# Mutating a minibinder against a Micrococcales DUF86 protein

The target was a DUF86 domain-containing protein from Micrococcales.

Target sequence: MPALLADIARFAASARRVTARGHARFVDPDDDEQRRIARSLVVDLSSAADRLPASFRDARPEIDWSGIRAVRNYVAHDYDGTDMEVLWRVVAVEFPRIADALSA

Starting binder sequence: SEEREELEEMLAEIEEQMRELRERLRRFEEEGGATEEMVSSTKFFLEIAVKFYFRVRRKLRRL

All structures and binding effects here came from computation, not from measurement.

## Trial 1: E20Y and F45Y

Looked at E20Y with F45Y; the predicted call was little change in binding. On binder helix 1, Tyr20 replaced a hydrogen bond to target Ser66 with simple contact. On helix 2, Tyr45 kept the phenylalanine's contacts with target Asp64, Gly67, Val71 and Glu94, adding a hydrogen bond to Glu94. Binder Glu13 lost its bond to target Asn73, and binder Ser40 shifted a bond from target Arg89 to Arg97. The starting design stayed.

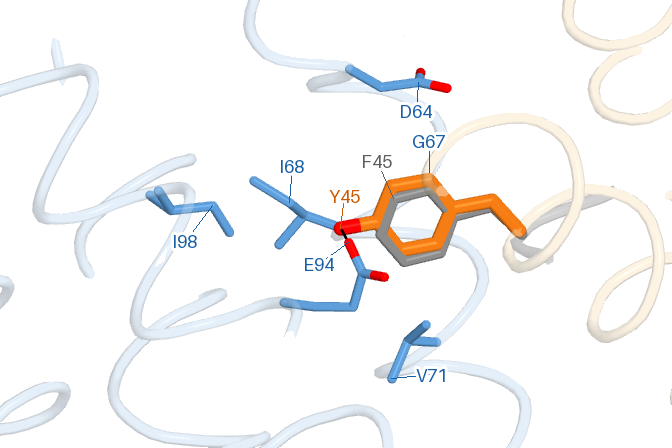
F45Y beside target Asp64, Gly67, Val71 and Glu94, with the old side chain gray, the new one orange and target residues blue. Each close-up shows one of several predicted models, with close polar atoms joined by dashes; the text follows the consensus of the predictions, so the two can differ.

## Trial 2: E37D and S40D

With E37D and S40D present, the binder's hold was predicted to tighten. On helix 2, Asp37 kept the backbone hydrogen bond to target Arg97 and added a salt bridge. Ser40 had hydrogen-bonded to target Arg89, whereas Asp40 formed salt bridges with Arg89 and Arg97. Pairing acids with these arginines plausibly outweighed Asp40's proximity to the like-charged target Glu94. Both mutations were carried forward in the best design so far.

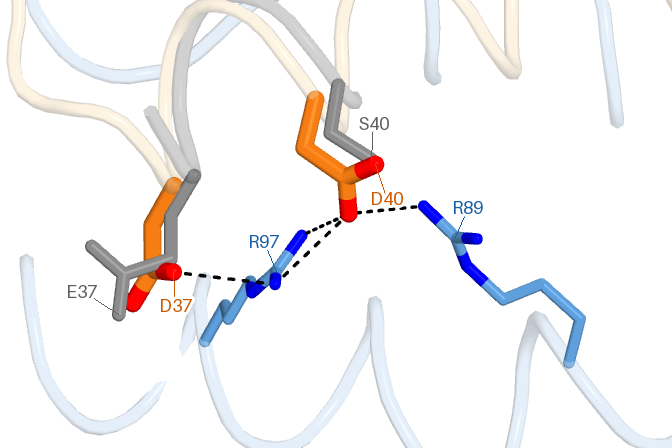
E37D and S40D with target Arg89 and Arg97.

## Trial 3: F54K

As for F54K, the modelled binding was about that of the best design so far. Neither phenylalanine nor lysine at this helix 2 position made steady contact with the target, which probably explained why such different side chains fared alike. Phe54 stayed.

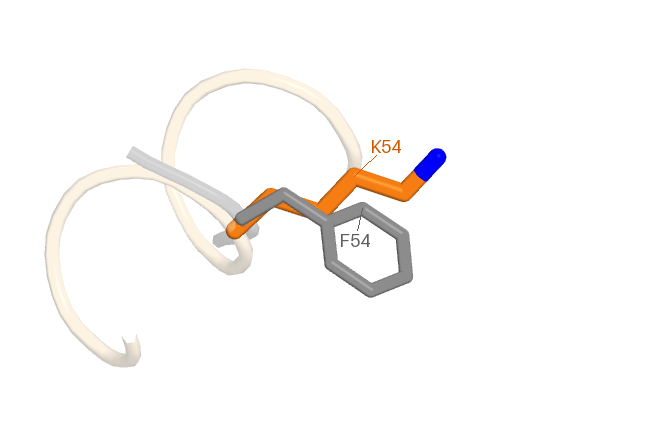
F54K, with no target residue close enough to be drawn.

## Trial 4: F45Y

F45Y alone was annotated as a probably neutral change in the prediction. The ring kept its contacts and the hydroxyl again bonded to target Glu94, while binder Leu21 lost touch with target Ser66. Burying a hydroxyl costs it its bonds to water, which may have offset the new bond. Phe45 was retained.

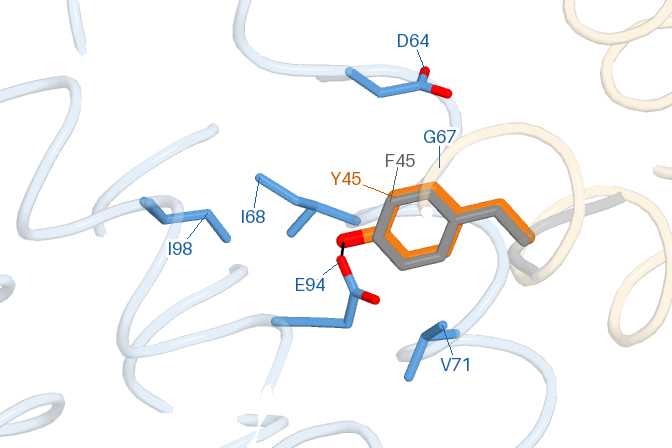
F45Y among target Asp64, Gly67, Val71 and Glu94.

## Trial 5: M10Q and F45Y

Looked at M10Q with F45Y; the predicted effect on binding was negligible. On helix 1, Gln10 lay against target His77 as methionine had, and also hydrogen-bonded to it. Tyr45 again bonded to target Glu94. The added polar contacts brought no evident benefit, and neither mutation was kept.

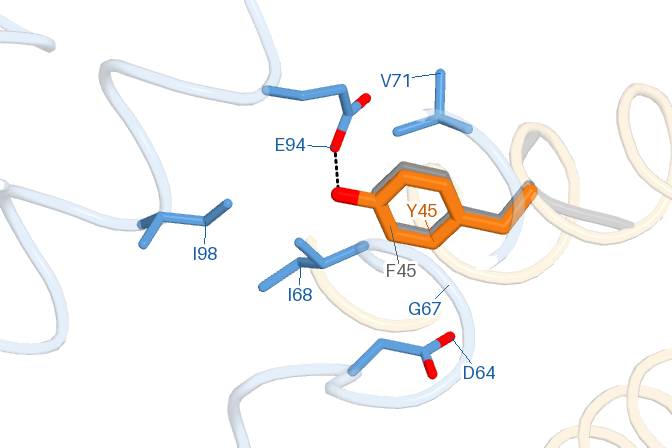
F45Y with target Asp64, Gly67, Val71 and Glu94.

## Trial 6: T42Y

With T42Y in place, the hold was expected to loosen. Thr42, on helix 2, had hydrogen-bonded to Asp64 in a target loop. Tyrosine only rested against Asp64 and bonded instead to the backbone of target Pro61. Binder Glu13 lost its bond to target Asn73, and binder Glu20 and Leu21 lost contact with target Ser66, suggesting that the bulky ring disturbed the seating of helix 1. Thr42 stayed.

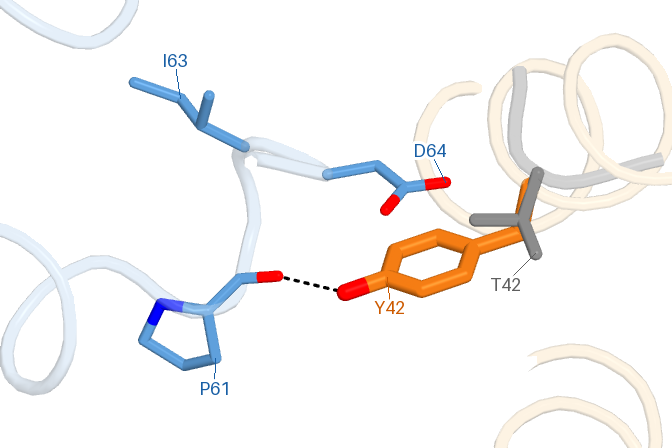
T42Y beside target Pro61, Ile63 and Asp64.

## Trial 7: Q17L

For Q17L, the model indicated tighter binding. Gln17, on helix 1, had touched only target Ala70 and made no hydrogen bond to the target. Leucine covered Ser66, Arg69 and Ala70 along the target helix. A branched, nonpolar side chain probably suited the alanine and the hydrocarbon parts of its neighbours better than an unpaired amide did. Leu17 joined Asp37 and Asp40 in the best design so far.

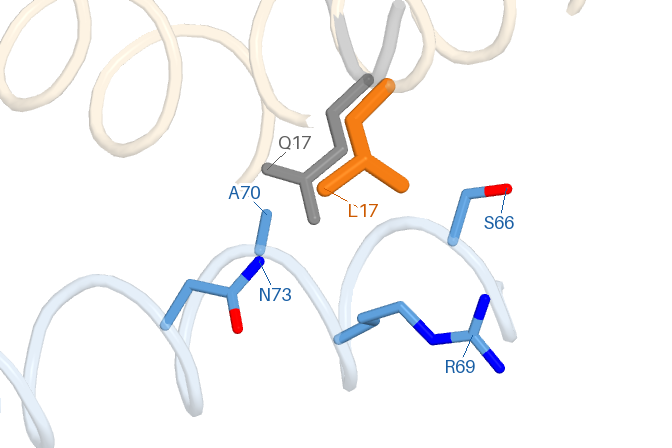
Q17L facing target Ser66, Arg69, Ala70 and Asn73.

## Trial 8: R24N and F44Y

R24N with F44Y was annotated as probably a far worse binder in the prediction. Arg24, on helix 1, had formed a salt bridge with target Asp64 and hydrogen bonds to the backbone of Pro61 and Glu62. The shorter, neutral asparagine managed only a hydrogen bond to Asp64. On helix 2, Tyr44 still touched target Arg89 but lost the phenylalanine's contacts with Val90 and Glu94. Either loss could have mattered, and both mutations were dropped.

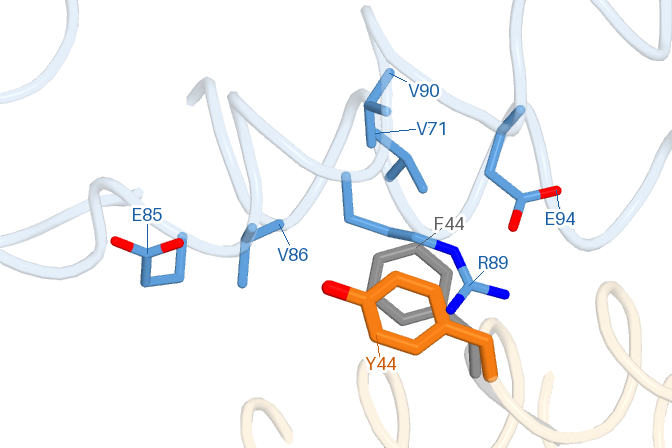
F44Y near target Val86, Arg89, Val90 and Glu94.

## Trial 9: F52H

Looked at F52H; the computed binding hardly moved. Phe52, on helix 2, had nestled against target Asn73, Tyr74 and His77. Histidine kept Asn73 and Tyr74 but not His77, while binder Arg55 gained contact with target Asp78. A smaller, more polar ring seemed adequate for this partly polar patch, but Phe52 remained.

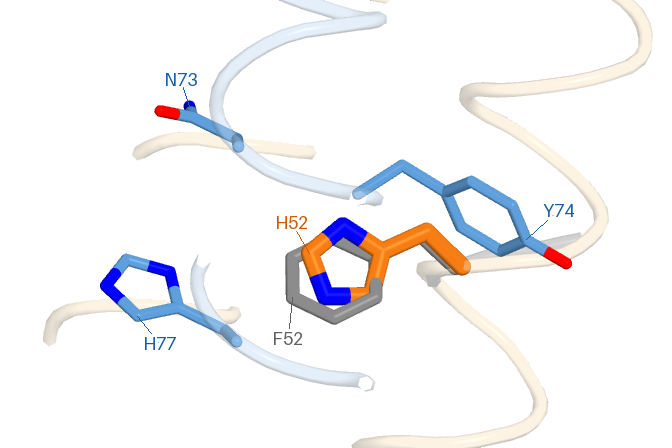
F52H against target Asn73, Tyr74 and His77.

## Trial 10: L17M

Given L17M, the hold was predicted to slacken. Methionine retained target Arg69 and Ala70 but exchanged Ser66 for Asn73, and binder Glu20 gained a salt bridge with target Arg69. The contacts alone did not explain the decline. Since leucine had outdone both glutamine and methionine, its compact, branched shape may have mattered as well as its hydrophobicity. Leu17 stayed.

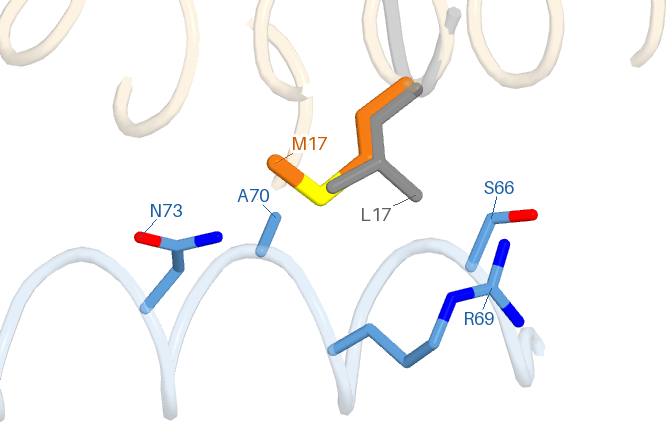
L17M beside target Ser66, Arg69, Ala70 and Asn73.

## Trial 11: F45Y

Regarding F45Y, now alongside Leu17, predicted binding roughly matched the best design so far. Tyrosine preserved the ring's contacts and bonded to target Glu94, with no changes elsewhere. The shared aromatic ring seemed to matter more than the hydroxyl, and Phe45 was kept.

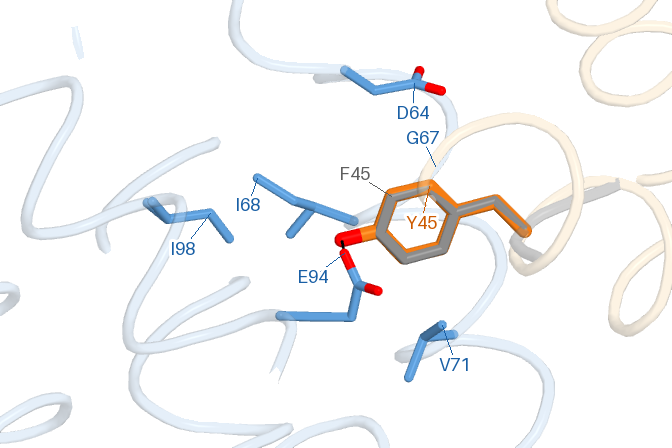
F45Y surrounded by target Asp64, Gly67, Val71 and Glu94.

## Trial 12: R24Y and M38E

R24Y with M38E was annotated with a large predicted loss of binding. Tyr24 leaned on target Asp64 without arginine's salt bridge or its bonds to the loop backbone. On helix 2, Met38 had rested against target Glu62, but Glu38 only grazed Glu62 and Arg97. Binder Asp37 also lost its hold on target Arg97. Removing a positive charge and adding a negative one beside an acidic loop was plausibly costly, though the blame could not be divided. Neither was kept.

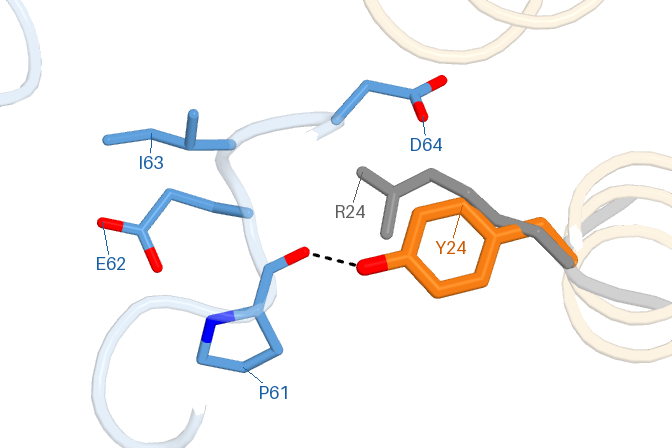
R24Y next to target Pro61, Glu62, Ile63 and Asp64.

## Trial 13: M10Q and F45Y

Looked at M10Q with F45Y in the Leu17 design; the predicted call was essentially unchanged binding. This time Gln10 touched target His77 without a hydrogen bond, so that bond appeared unreliable. Tyr45 bonded to target Glu94 but lost contact with Val71. Met10 and Phe45 remained.

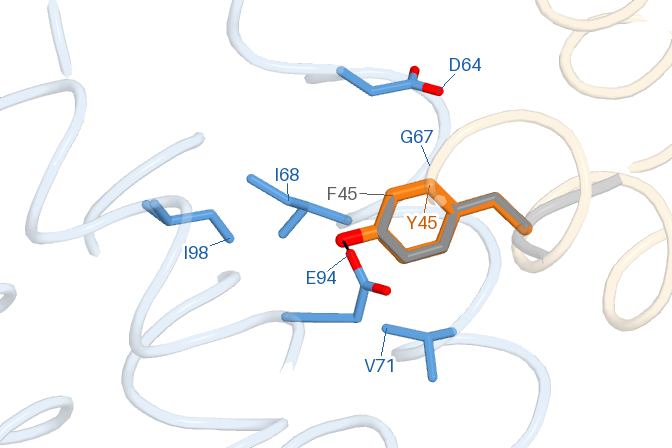
F45Y near target Asp64, Gly67, Val71 and Glu94.

## Trial 14: M38Y and S41K

With M38Y and S41K present, the hold was expected to loosen greatly. Tyr38 only skimmed target Pro61 and Glu62, losing methionine's firmer contact with Glu62. Ser41, on helix 2, had hydrogen-bonded to target Glu94 and Arg97, whereas lysine made only glancing contacts. Binder Glu13, Leu17 and Glu20 also lost interactions. The larger side chains may have pushed the binder out of position, but neither was tested alone. Both were discarded.

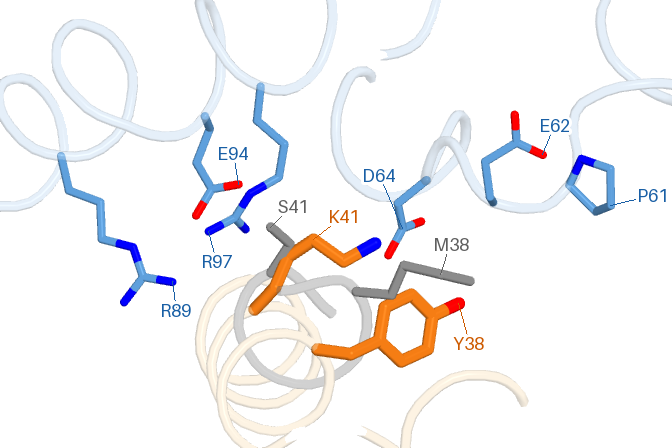
M38Y and S41K near target Pro61, Glu62, Glu94 and Arg97.

## Trial 15: F44L and R55Y

For F44L with R55Y, the modelled binding was weaker. Like Tyr44 earlier, Leu44 kept target Arg89 but lost Val90 and Glu94. Arg55, on helix 2, had hydrogen-bonded to target Tyr74 and formed a salt bridge with Asp78; uncharged Tyr55 touched only target Tyr79. Binder Glu13 and Asp37 lost hydrogen bonds too. Reduced packing and lost charge pairing were both plausible causes, and neither mutation was kept.

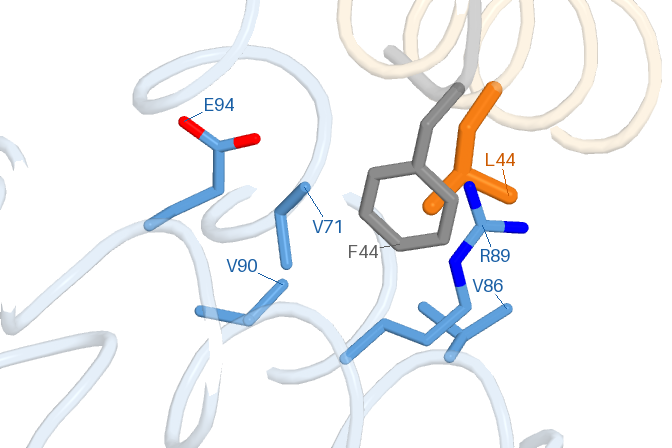
F44L beside target Val86, Arg89, Val90 and Glu94.

## Trial 16: L21I

L21I was annotated as probably neutral for predicted binding. On helix 1, isoleucine kept leucine's contact with target Ser66 and added Gly67, while binder Thr42 lost its bond to target Asp64. These small changes may have cancelled out. Leu21 stayed.

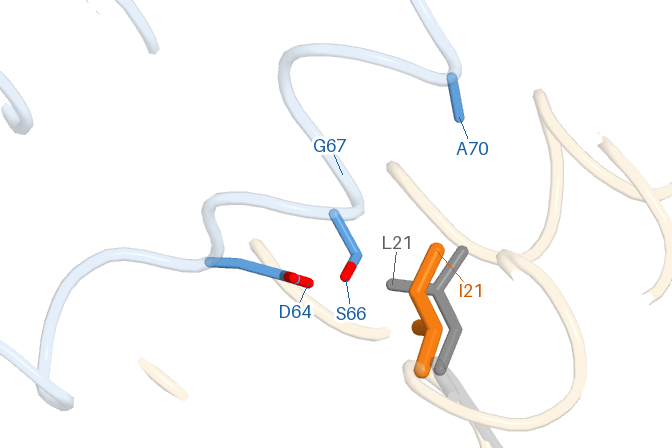
L21I near target Asp64, Ser66, Gly67 and Ala70.

## Trial 17: D37E and F52H

Looked at D37E with F52H; the predicted binding stayed about level. Glu37 kept aspartate's backbone bond and salt bridge to target Arg97, and His52 this time retained target Asn73, Tyr74 and His77. Since F52H alone had been neutral, either acid seemed acceptable at position 37, hinting that S40D had supplied much of the gain in trial 2. Neither mutation was adopted.

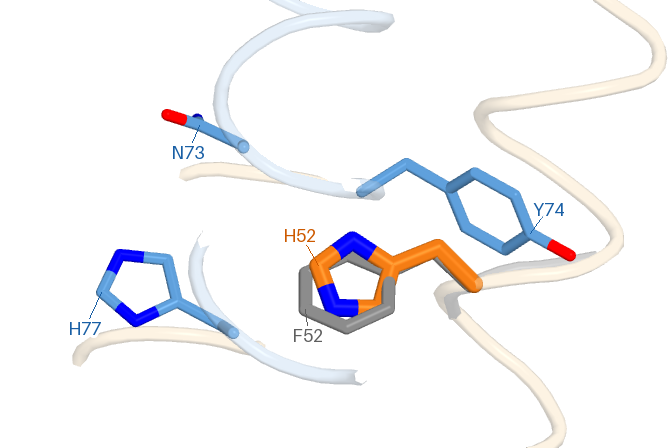
F52H alongside target Asn73, Tyr74 and His77.

## The final design

The best design overall carried Q17L, E37D and S40D, and was predicted to bind far better than the starting design.

Final sequence: SEEREELEEMLAEIEELMRELRERLRRFEEEGGATEDMVDSTKFFLEIAVKFYFRVRRKLRRL

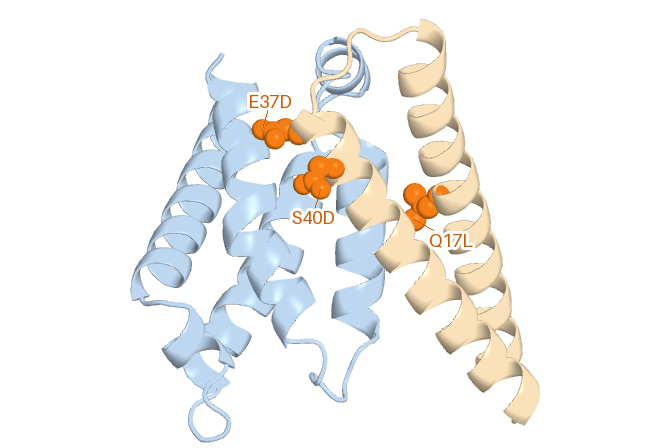
The final complex, with the target pale blue, the binder pale orange and side chains that differ from the start as orange spheres.

## What this target wants from a binder

The predictions favored acids at binder positions 37 and 40, facing target Arg89 and Arg97, and leucine at 17, over target Ser66, Arg69 and Ala70. Aromatic rings at binder positions 45 and 52 covered the target helix from Gly67 to His77, with tyrosine tolerated at 45 and histidine at 52. Throughout, binder Ile48 was left unmutated; in the final design it lay against target Tyr74 and Val86, and binder Lys51 paired with target Asp83.

They also favored keeping binder Arg24 and Arg55 opposite target Asp64 and Asp78, Phe44 against target Val90, Met38 beside target Glu62, and a small Ser41 between target Glu94 and Arg97, although these were only ever mutated in pairs. The changes to avoid were a bulky ring in place of binder Thr42, methionine at 17 and, less certainly, loss of those arginines or added bulk at 38 and 41. Extra hydrogen bonds from binder positions 10 and 45 brought no predicted gain.